# Editing a nanobody against a Bacillales peptidase S24/S26 domain protein

The target is a Peptidase S24/S26A/S26B/S26C domain-containing protein from Bacillales.

Target sequence: MGKREVAIVGKGFTKDFFDVDAFDCDLHKYPMLCVDKSHSAIIAFELADMGLSQMGLKPGDYLLFSDFCTDSVHNKIILVRMEDRYIIRLAKAISPDTSIVGTPGDIYPSMVLPSENIRIIGVMSGFIKPHDNLEILPGGDL

Starting nanobody, numbered sequentially along the chain: QVQLVESGGGLVQAEGSLRLSCLVSGDRSRALYLGWYRQAPGKQREFVARIDVLERIKYADSVRGRFTISKDNSKKTLYLQMGSLQPEDTAVYYCRLKSDDDYWGQGTQVTVSS

Predicted complex (target, then binder):
């Protein structure tokens, strides 16, 4: 029974940039989602808007992200960082100069961002829909 | 499993610069953070810098403003750019990967002469 824990670091948005709580890397303070050990993701967000609805995802679903380690993110859902804020988006066109990020089915308008101003820090590797047997370990201050 | 190999250490004059590298091999998809620690002779290993999966960065007070941590995921490499080096920065520098388990490299020696 291979289970592992993935930190739920907060609500995630596709519409606009959002903040994450300012823990200095102490992930033990976040609630922990218990997932199958085969899952590669290390961080999760609770989806908070309808921007991924064309993928059958809705607010309350957990989005699982692995670190960015591939040559191409074309048509993948990515976690983007800009000036200590984050956004979850579809990678529509990523070039050295310009990054165009959107949402599947254009639920929200695409953004055109200078590539020098952003970092692509994660790629969505999966999702978990809430159900009665889903195990979430509460965060602690131990 | 994960293996960490540090490089880039050496002897440098005070006020000099060095860049340390840490090549991370194996399954790092579970890494919570990567970091640098150091151990001077006769002292306990101490924190230097870390970068987490959200790329949030923390430095020890003693190195803030002089050292810069970064990573290059395509090269699977963690870096520590060390500037304005002082003799008290002399230590063995260790790369750390924290996941479910705790992985350490074998270290690289940095010696700062006055």
């Amino acid at each position: 029974m291979g289970k592992r824990e993935v930190a739920i670091v907060g609500k995630g948005f596709t519409k606009d940039f959002f903040d994450v709580d300012a823990f200095d890397c102490d992930l033990h303070k976040y609630p922990m989602l218990c997932v199958d050990k085969s899952h590669s993701a290390i961080i999760a967000f609770e989806l908070a808007d309808m921007g991924l609805s064309q993928m059958g995802l809705k607010p309350g679903d957990y989005l699982l992200f692995s670190d960015f380690c591939t040559d191409s993110v074309h048509n993948k859902i990515i976690l983007v960082r800009m000036e200590d804020r984050y956004i979850i988006r579809l990678a529509k066109a990523i070039s050295p100069d310009t990054s165009i990020v959107g949402t599947p089915g254009d639920i929200y308008p695409s953004m055109v961002l200078p590539s020098e101003n952003i970092r692509i820090i994660g790629v969505m590797s999966g999702f978990i829909k809430p159900h009665d047997n889903l195990e979430i370990l509460p965060g602690g201050d131990l | 499993q994960v293996q960490l190999v540090e490089s880039g250490g050496g002897l440098v004059q005070a006020e000099g610069s060095l860049r340390l590298s840490c090549l991370v091999s194996g399954d790092r998809s579970r890494a919570l953070y990567l970091g640098w620690y150091r151990q001077a002779p006769g002292k306990q290993r101490e924190f230097v810098a870390r970068i987490d999966v959200l790329e949030r960065i923390k430095y020890a007070d003693s190195v803030r403003g002089r050292f810069t941590i970064s990573k290059d995921n395509s090269k699977k490499t963690l870096y520590l750019q060390m500037g304005s080096l002082q003799p008290e920065d002399t230590a063995v520098y260790y790369c750390r990967l924290k996941s479910d388990d705790d992985y350490w490299g074998q270290g690289t020696q940095v010696t700062v002469s006055s």

All structures and binding changes here come from a model's assessment of each variant's interface, so they are computed rather than measured.

## Step 1: S29T + Y33A + L54R

In the binder's CDR1, S29 grazes target S40, A41, I42 and D67, and Y33 grazes target C25. L54, in CDR2, packs against target V20, I43 and Y86, with a backbone hydrogen bond to Y86.

Predicted affinity falls sharply, and the starting design remains the template. The model cannot place this variant reliably. A charged arginine among hydrophobic side chains is a plausible cause, though L54R is not tested alone.

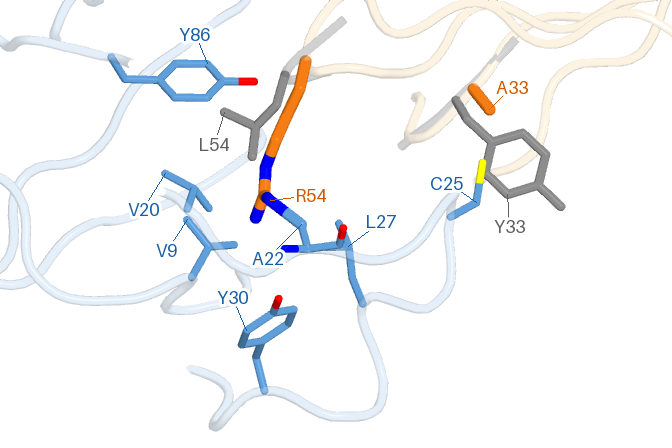
Binder edits L54R and Y33A near target V20, C25 and Y86, with old side chains gray, new ones orange and target residues blue. Throughout, dashed lines are the polar contacts of just the one model drawn; the text counts only contacts that most of the models share.

## Step 2: L32W + V53F

L32 (CDR1) rests on target L27 and I42, and V53 (CDR2) on target I42 and I43.

The modelled interface improves, making this the template. W32 covers target V9, F23, L27 and I43, while F53 keeps valine's partners and extends to F65, S66, D67 and I121. The larger rings probably bury more hydrophobic surface, although their contributions cannot be separated here.

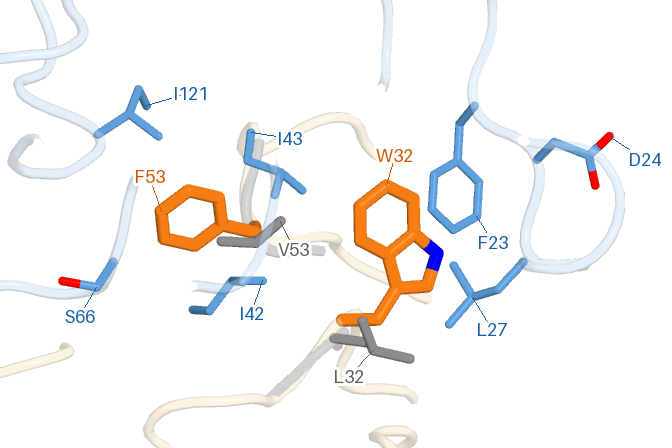
Binder edits V53F and L32W with target F23, L27, I42, I43 and I121.

## Step 3: Y33F + F53L + R56P

Y33 now packs on target C25, and F53 spans the patch around target I42, I43 and I121. R56 (CDR2) lies against target F23 and hydrogen-bonds to the D21 backbone.

The combination is predicted to impair binding severely and is dropped. No dependable pose emerges. Losing the ring at 53 or constraining the loop with proline could each be responsible.

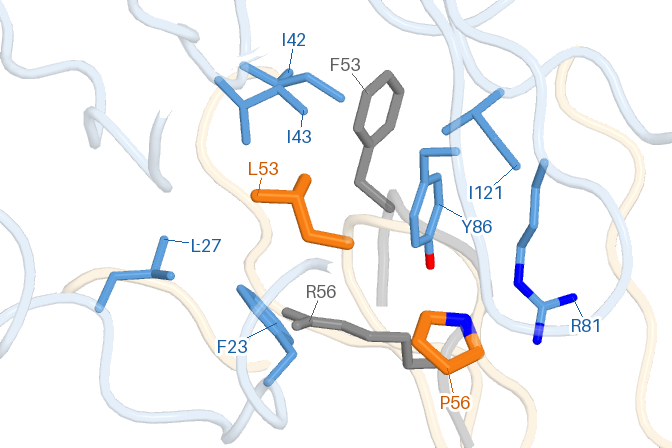
Binder edits F53L and R56P with target F23, I42, I43 and I121.

## Step 4: S29T

S29 makes only glancing contact with target S40, A41 and I42.

Predicted affinity is essentially unchanged, so serine stays. Threonine merely brushes target S40, I42, S66 and D67. This suggests that S29T was not by itself the problem in step 1.

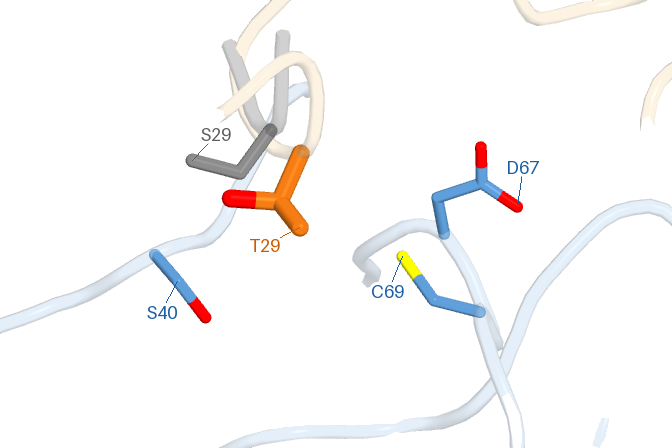
Binder edit S29T with target S40, D67 and C69.

## Step 5: W32Y + D52L + F53I

W32 covers target V9, F23, L27 and I43, D52 (CDR2) sits against target F23, and F53 reaches from target I42 to I121.

Predicted affinity decreases, and the template stands. Y32 packs only on target I42, L52 scarcely meets C25, and I53 retains just I42 and I43. Binder R28 and R56 also lose polar contacts. Reduced packing is a likely explanation, but no single edit can be blamed.

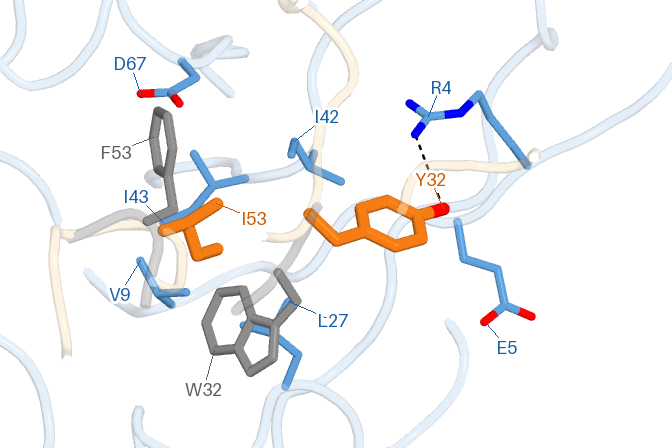
Binder edits F53I and W32Y with target V9, L27, I42 and I43.

## Step 6: R28L + F53L

R28 (CDR1) forms a salt bridge with target D67, which F53 also touches at the edge of its hydrophobic patch.

The modelled interface deteriorates, so neither edit is kept. L28 finds no stable partner, and L53 holds only target I43. Leucine seems too small to replace the ring, though the lost salt bridge may also count.

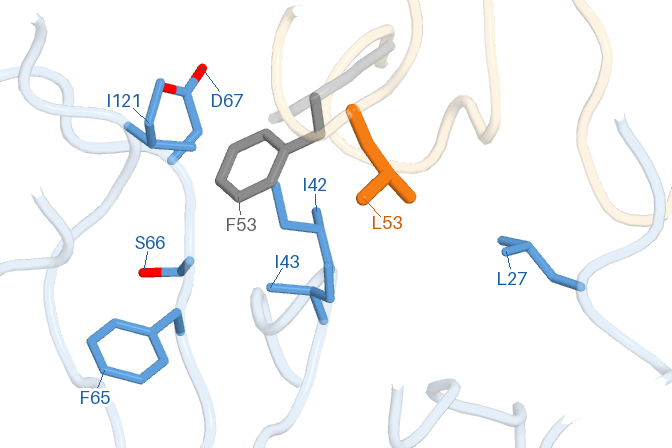
Binder edit F53L with target I42, I43, F65 and I121.

## Step 7: Y33D

Y33 leans on target C25.

Predicted affinity holds about level, and tyrosine is retained. D33 has no lasting contact with the target, so the C25 packing appears to contribute little in this template.

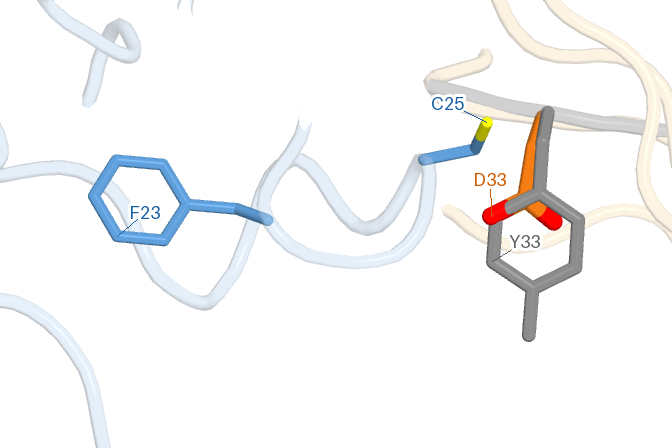
Binder edit Y33D with target F23 and C25.

## Step 8: R28Y + S29N

R28 pairs with target D67, while S29 skims target S40, A41 and I42.

The modelled interface is neither better nor worse, and the template is unchanged. Y28 lightly touches target D67 and C69, and N29 packs against D67. Either the salt bridge is dispensable or the new packing offsets its loss.

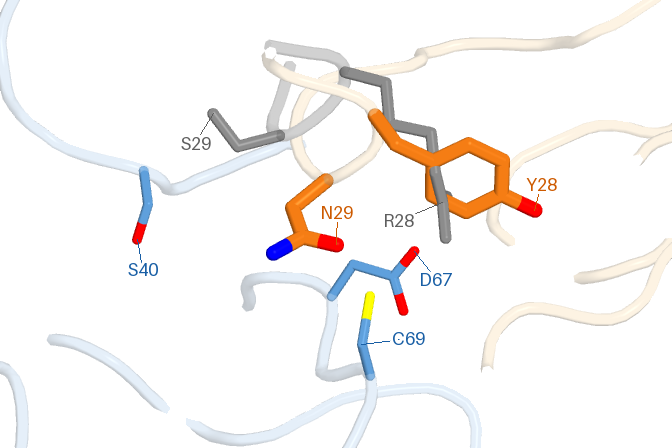
Binder edits S29N and R28Y with target S40, D67 and C69.

## Step 9: R28Y + D100Y

Both old residues make salt bridges, R28 with target D67 and D100 (CDR3) with target R4.

This pair is predicted to impair binding and is set aside. Y28 has no steady contact, while Y100 packs on target R4 and E5 and hydrogen-bonds to the E5 backbone. Since R28Y was tolerated alongside S29N, suspicion falls on the lost charge at 100, without proving it.

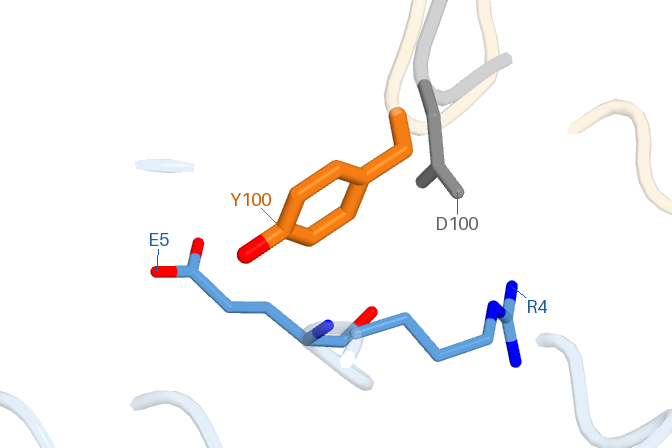
Binder edit D100Y with target R4 and E5.

## Step 10: K58L

K58 (CDR2) paired with target D24 in the starting design but has no consistent partner in the current template.

Predicted affinity rises, and K58L is carried forward. Leucine packs on target F23, probably replacing an idle charge with useful hydrophobic contact. The gain comes despite binder R28 losing its salt bridge to target D67.

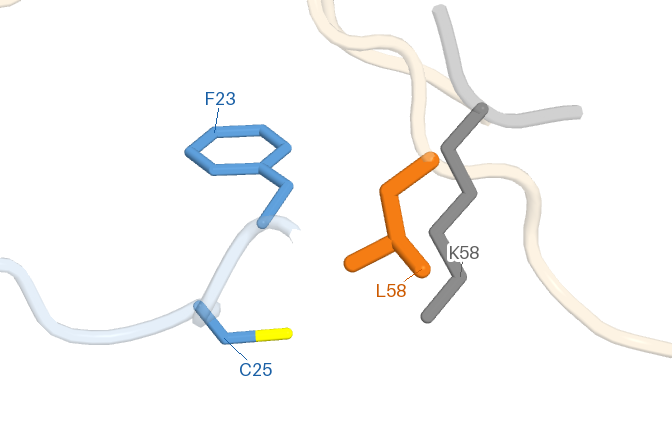
Binder edit K58L with target F23 and C25.

## Step 11: W32K + R56I + L58T

By now W32 packs only on target L27. R56 hydrogen-bonds to target Y30 and the D21 backbone, and both R56 and L58 touch target F23.

Together the edits are predicted to improve binding, giving a new template. K32 packs on target F23, I56 packs on A22, and T58 just grazes A22. Binder Y33 gains C25 packing and a hydrogen bond to target D26, and binder R50 gains a salt bridge to D24. The nanobody may simply sit better against this acidic target loop.

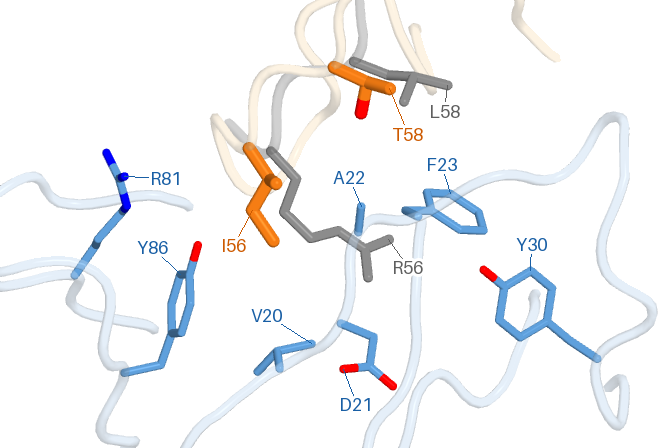
Binder edits R56I and L58T with target D21, A22, F23 and Y30.

## Step 12: I56R

I56 packs against target A22, and this edit restores the original arginine.

Predicted affinity drops steeply, so isoleucine stays. R56 recovers its hydrogen bonds to target D21 and Y30, and a few contacts form elsewhere. However, binder K32 leaves target F23, Y33 leaves C25, and R30 loses its hydrogen bond to the S38 backbone. In this template, a compact hydrophobic residue at 56 apparently supports the wider fit better.

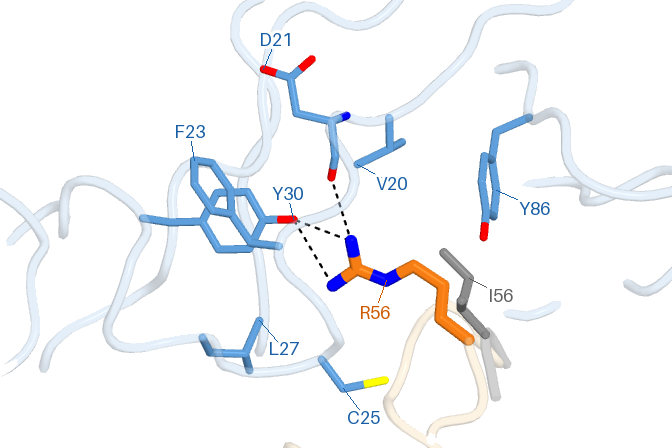
Binder edit I56R with target V20, D21, F23 and Y30.

## Step 13: Y33E + F53I

Y33 packs on target C25 and hydrogen-bonds to D26. F53 contacts target I42, I43, S66, D67 and I121.

The modelled interface deteriorates badly, and both edits are discarded. E33 puts a negative charge near target D26, and I53 reaches only I42 and I43. Repulsion may contribute, but Y33D was tolerated on an earlier template, and the lost ring at 53 could be enough.

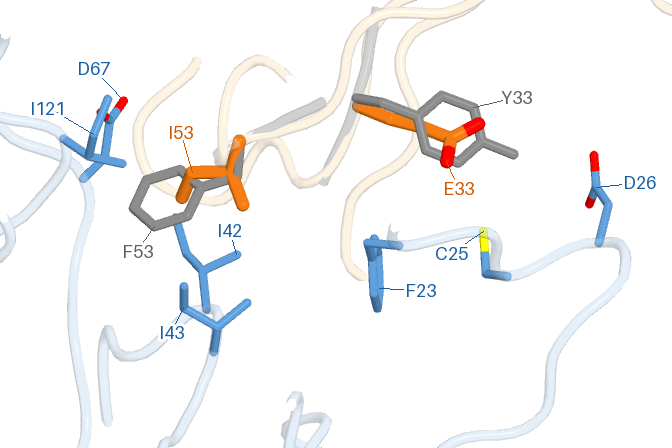
Binder edits F53I and Y33E with target C25, D26, I42, I43 and I121.

## Step 14: R28M

R28 now only brushes target D67.

Predicted affinity barely moves, and the template keeps arginine. Methionine makes the same faint contact, suggesting that this position needs no charge.

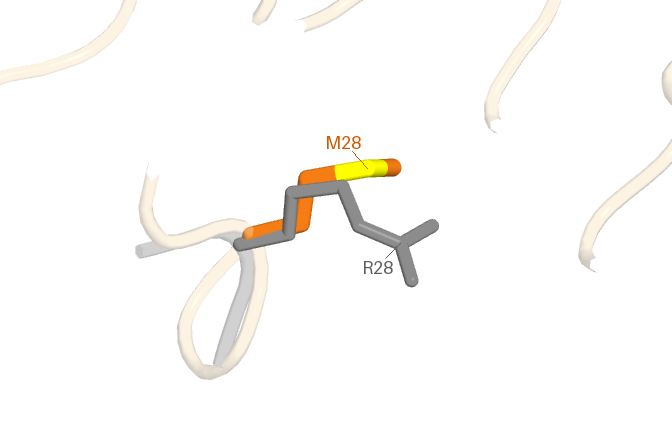
Binder edit R28M, with no target residue close enough to be drawn.

## Step 15: E55N

E55 (CDR2) forms a salt bridge with target R119 and packs on I121.

Predicted affinity falls, so glutamate is kept. N55 packs on target R119 and I121 and makes a backbone hydrogen bond to R81. These contacts apparently cannot replace the charge pair.

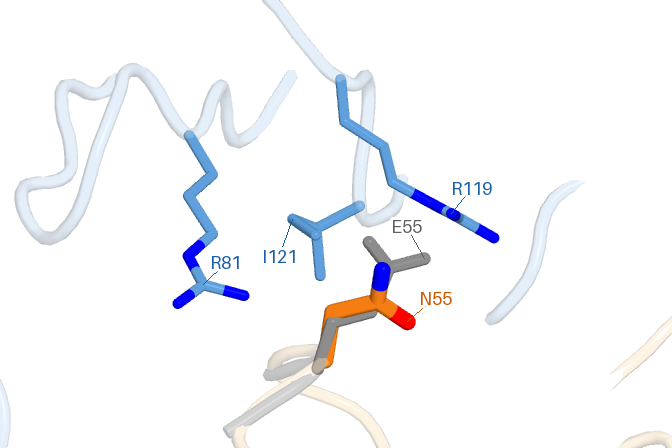
Binder edit E55N with target R81, R119 and I121.

## Step 16: F53I

F53 lies across target I42, I43, S66, D67 and I121.

On its own, this edit is predicted to impair binding greatly, and it is not adopted. I53 keeps the other partners but loses target I121, and the nanobody shifts, pulling binder K32 off target F23 and Y33 off C25. New contacts elsewhere do not compensate. The ring likely anchors the pose, consistent with the decline in every variant carrying leucine or isoleucine here.

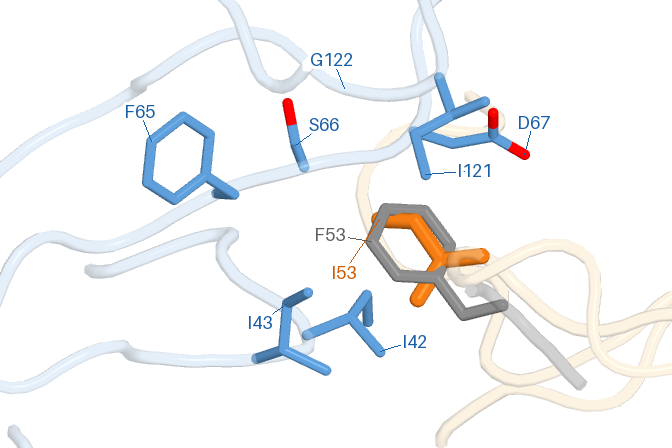
Binder edit F53I with target I42, I43, S66, D67 and I121.

## The final design

The best design is the template from step 11, which differs from the start by L32K + V53F + R56I + K58T. Its predicted affinity is far higher than the starting design's, although the modelled interface is only moderately confident.

Final sequence: QVQLVESGGGLVQAEGSLRLSCLVSGDRSRAKYLGWYRQAPGKQREFVARIDFLEIITYADSVRGRFTISKDNSKKTLYLQMGSLQPEDTAVYYCRLKSDDDYWGQGTQVTVSS

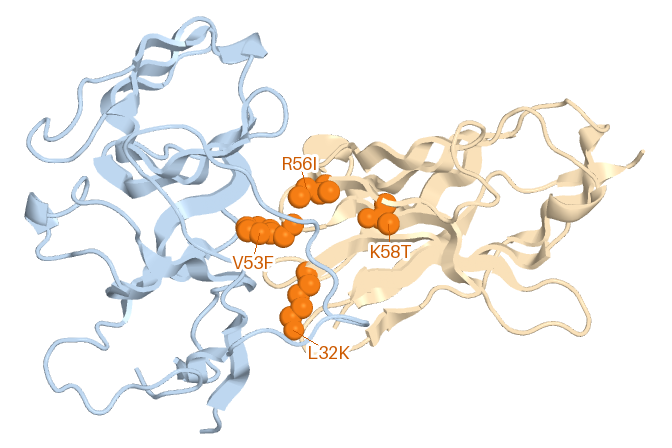
The final complex, with the target pale blue, the binder pale orange and side chains that differ from the start as orange spheres.

## What this target wants from a binder

The predictions favor an interface centered on CDR2. Single edits support phenylalanine at binder position 53 over target I42, I43 and I121, an acidic residue at 55 facing target R119, and isoleucine at 56 against target A22. At 58, leucine does better than lysine, and threonine works as part of the final combination.

Less directly, they favor keeping hydrophobic L54 against target V20, I43 and Y86, and acidic D100 opposite target R4. Along the target's acidic loop, the final model has binder K32 on F23, R50 paired with D24, and Y33 and R96 engaging D26, though these roles are not isolated. Binder positions 28 and 29 look permissive.

The main things to avoid are an aliphatic residue in place of F53, a neutralized E55, and arginine at 56 in the final background. Extra hydrogen bonds do not guarantee higher predicted affinity when they cost a salt bridge or disturb the surrounding packing.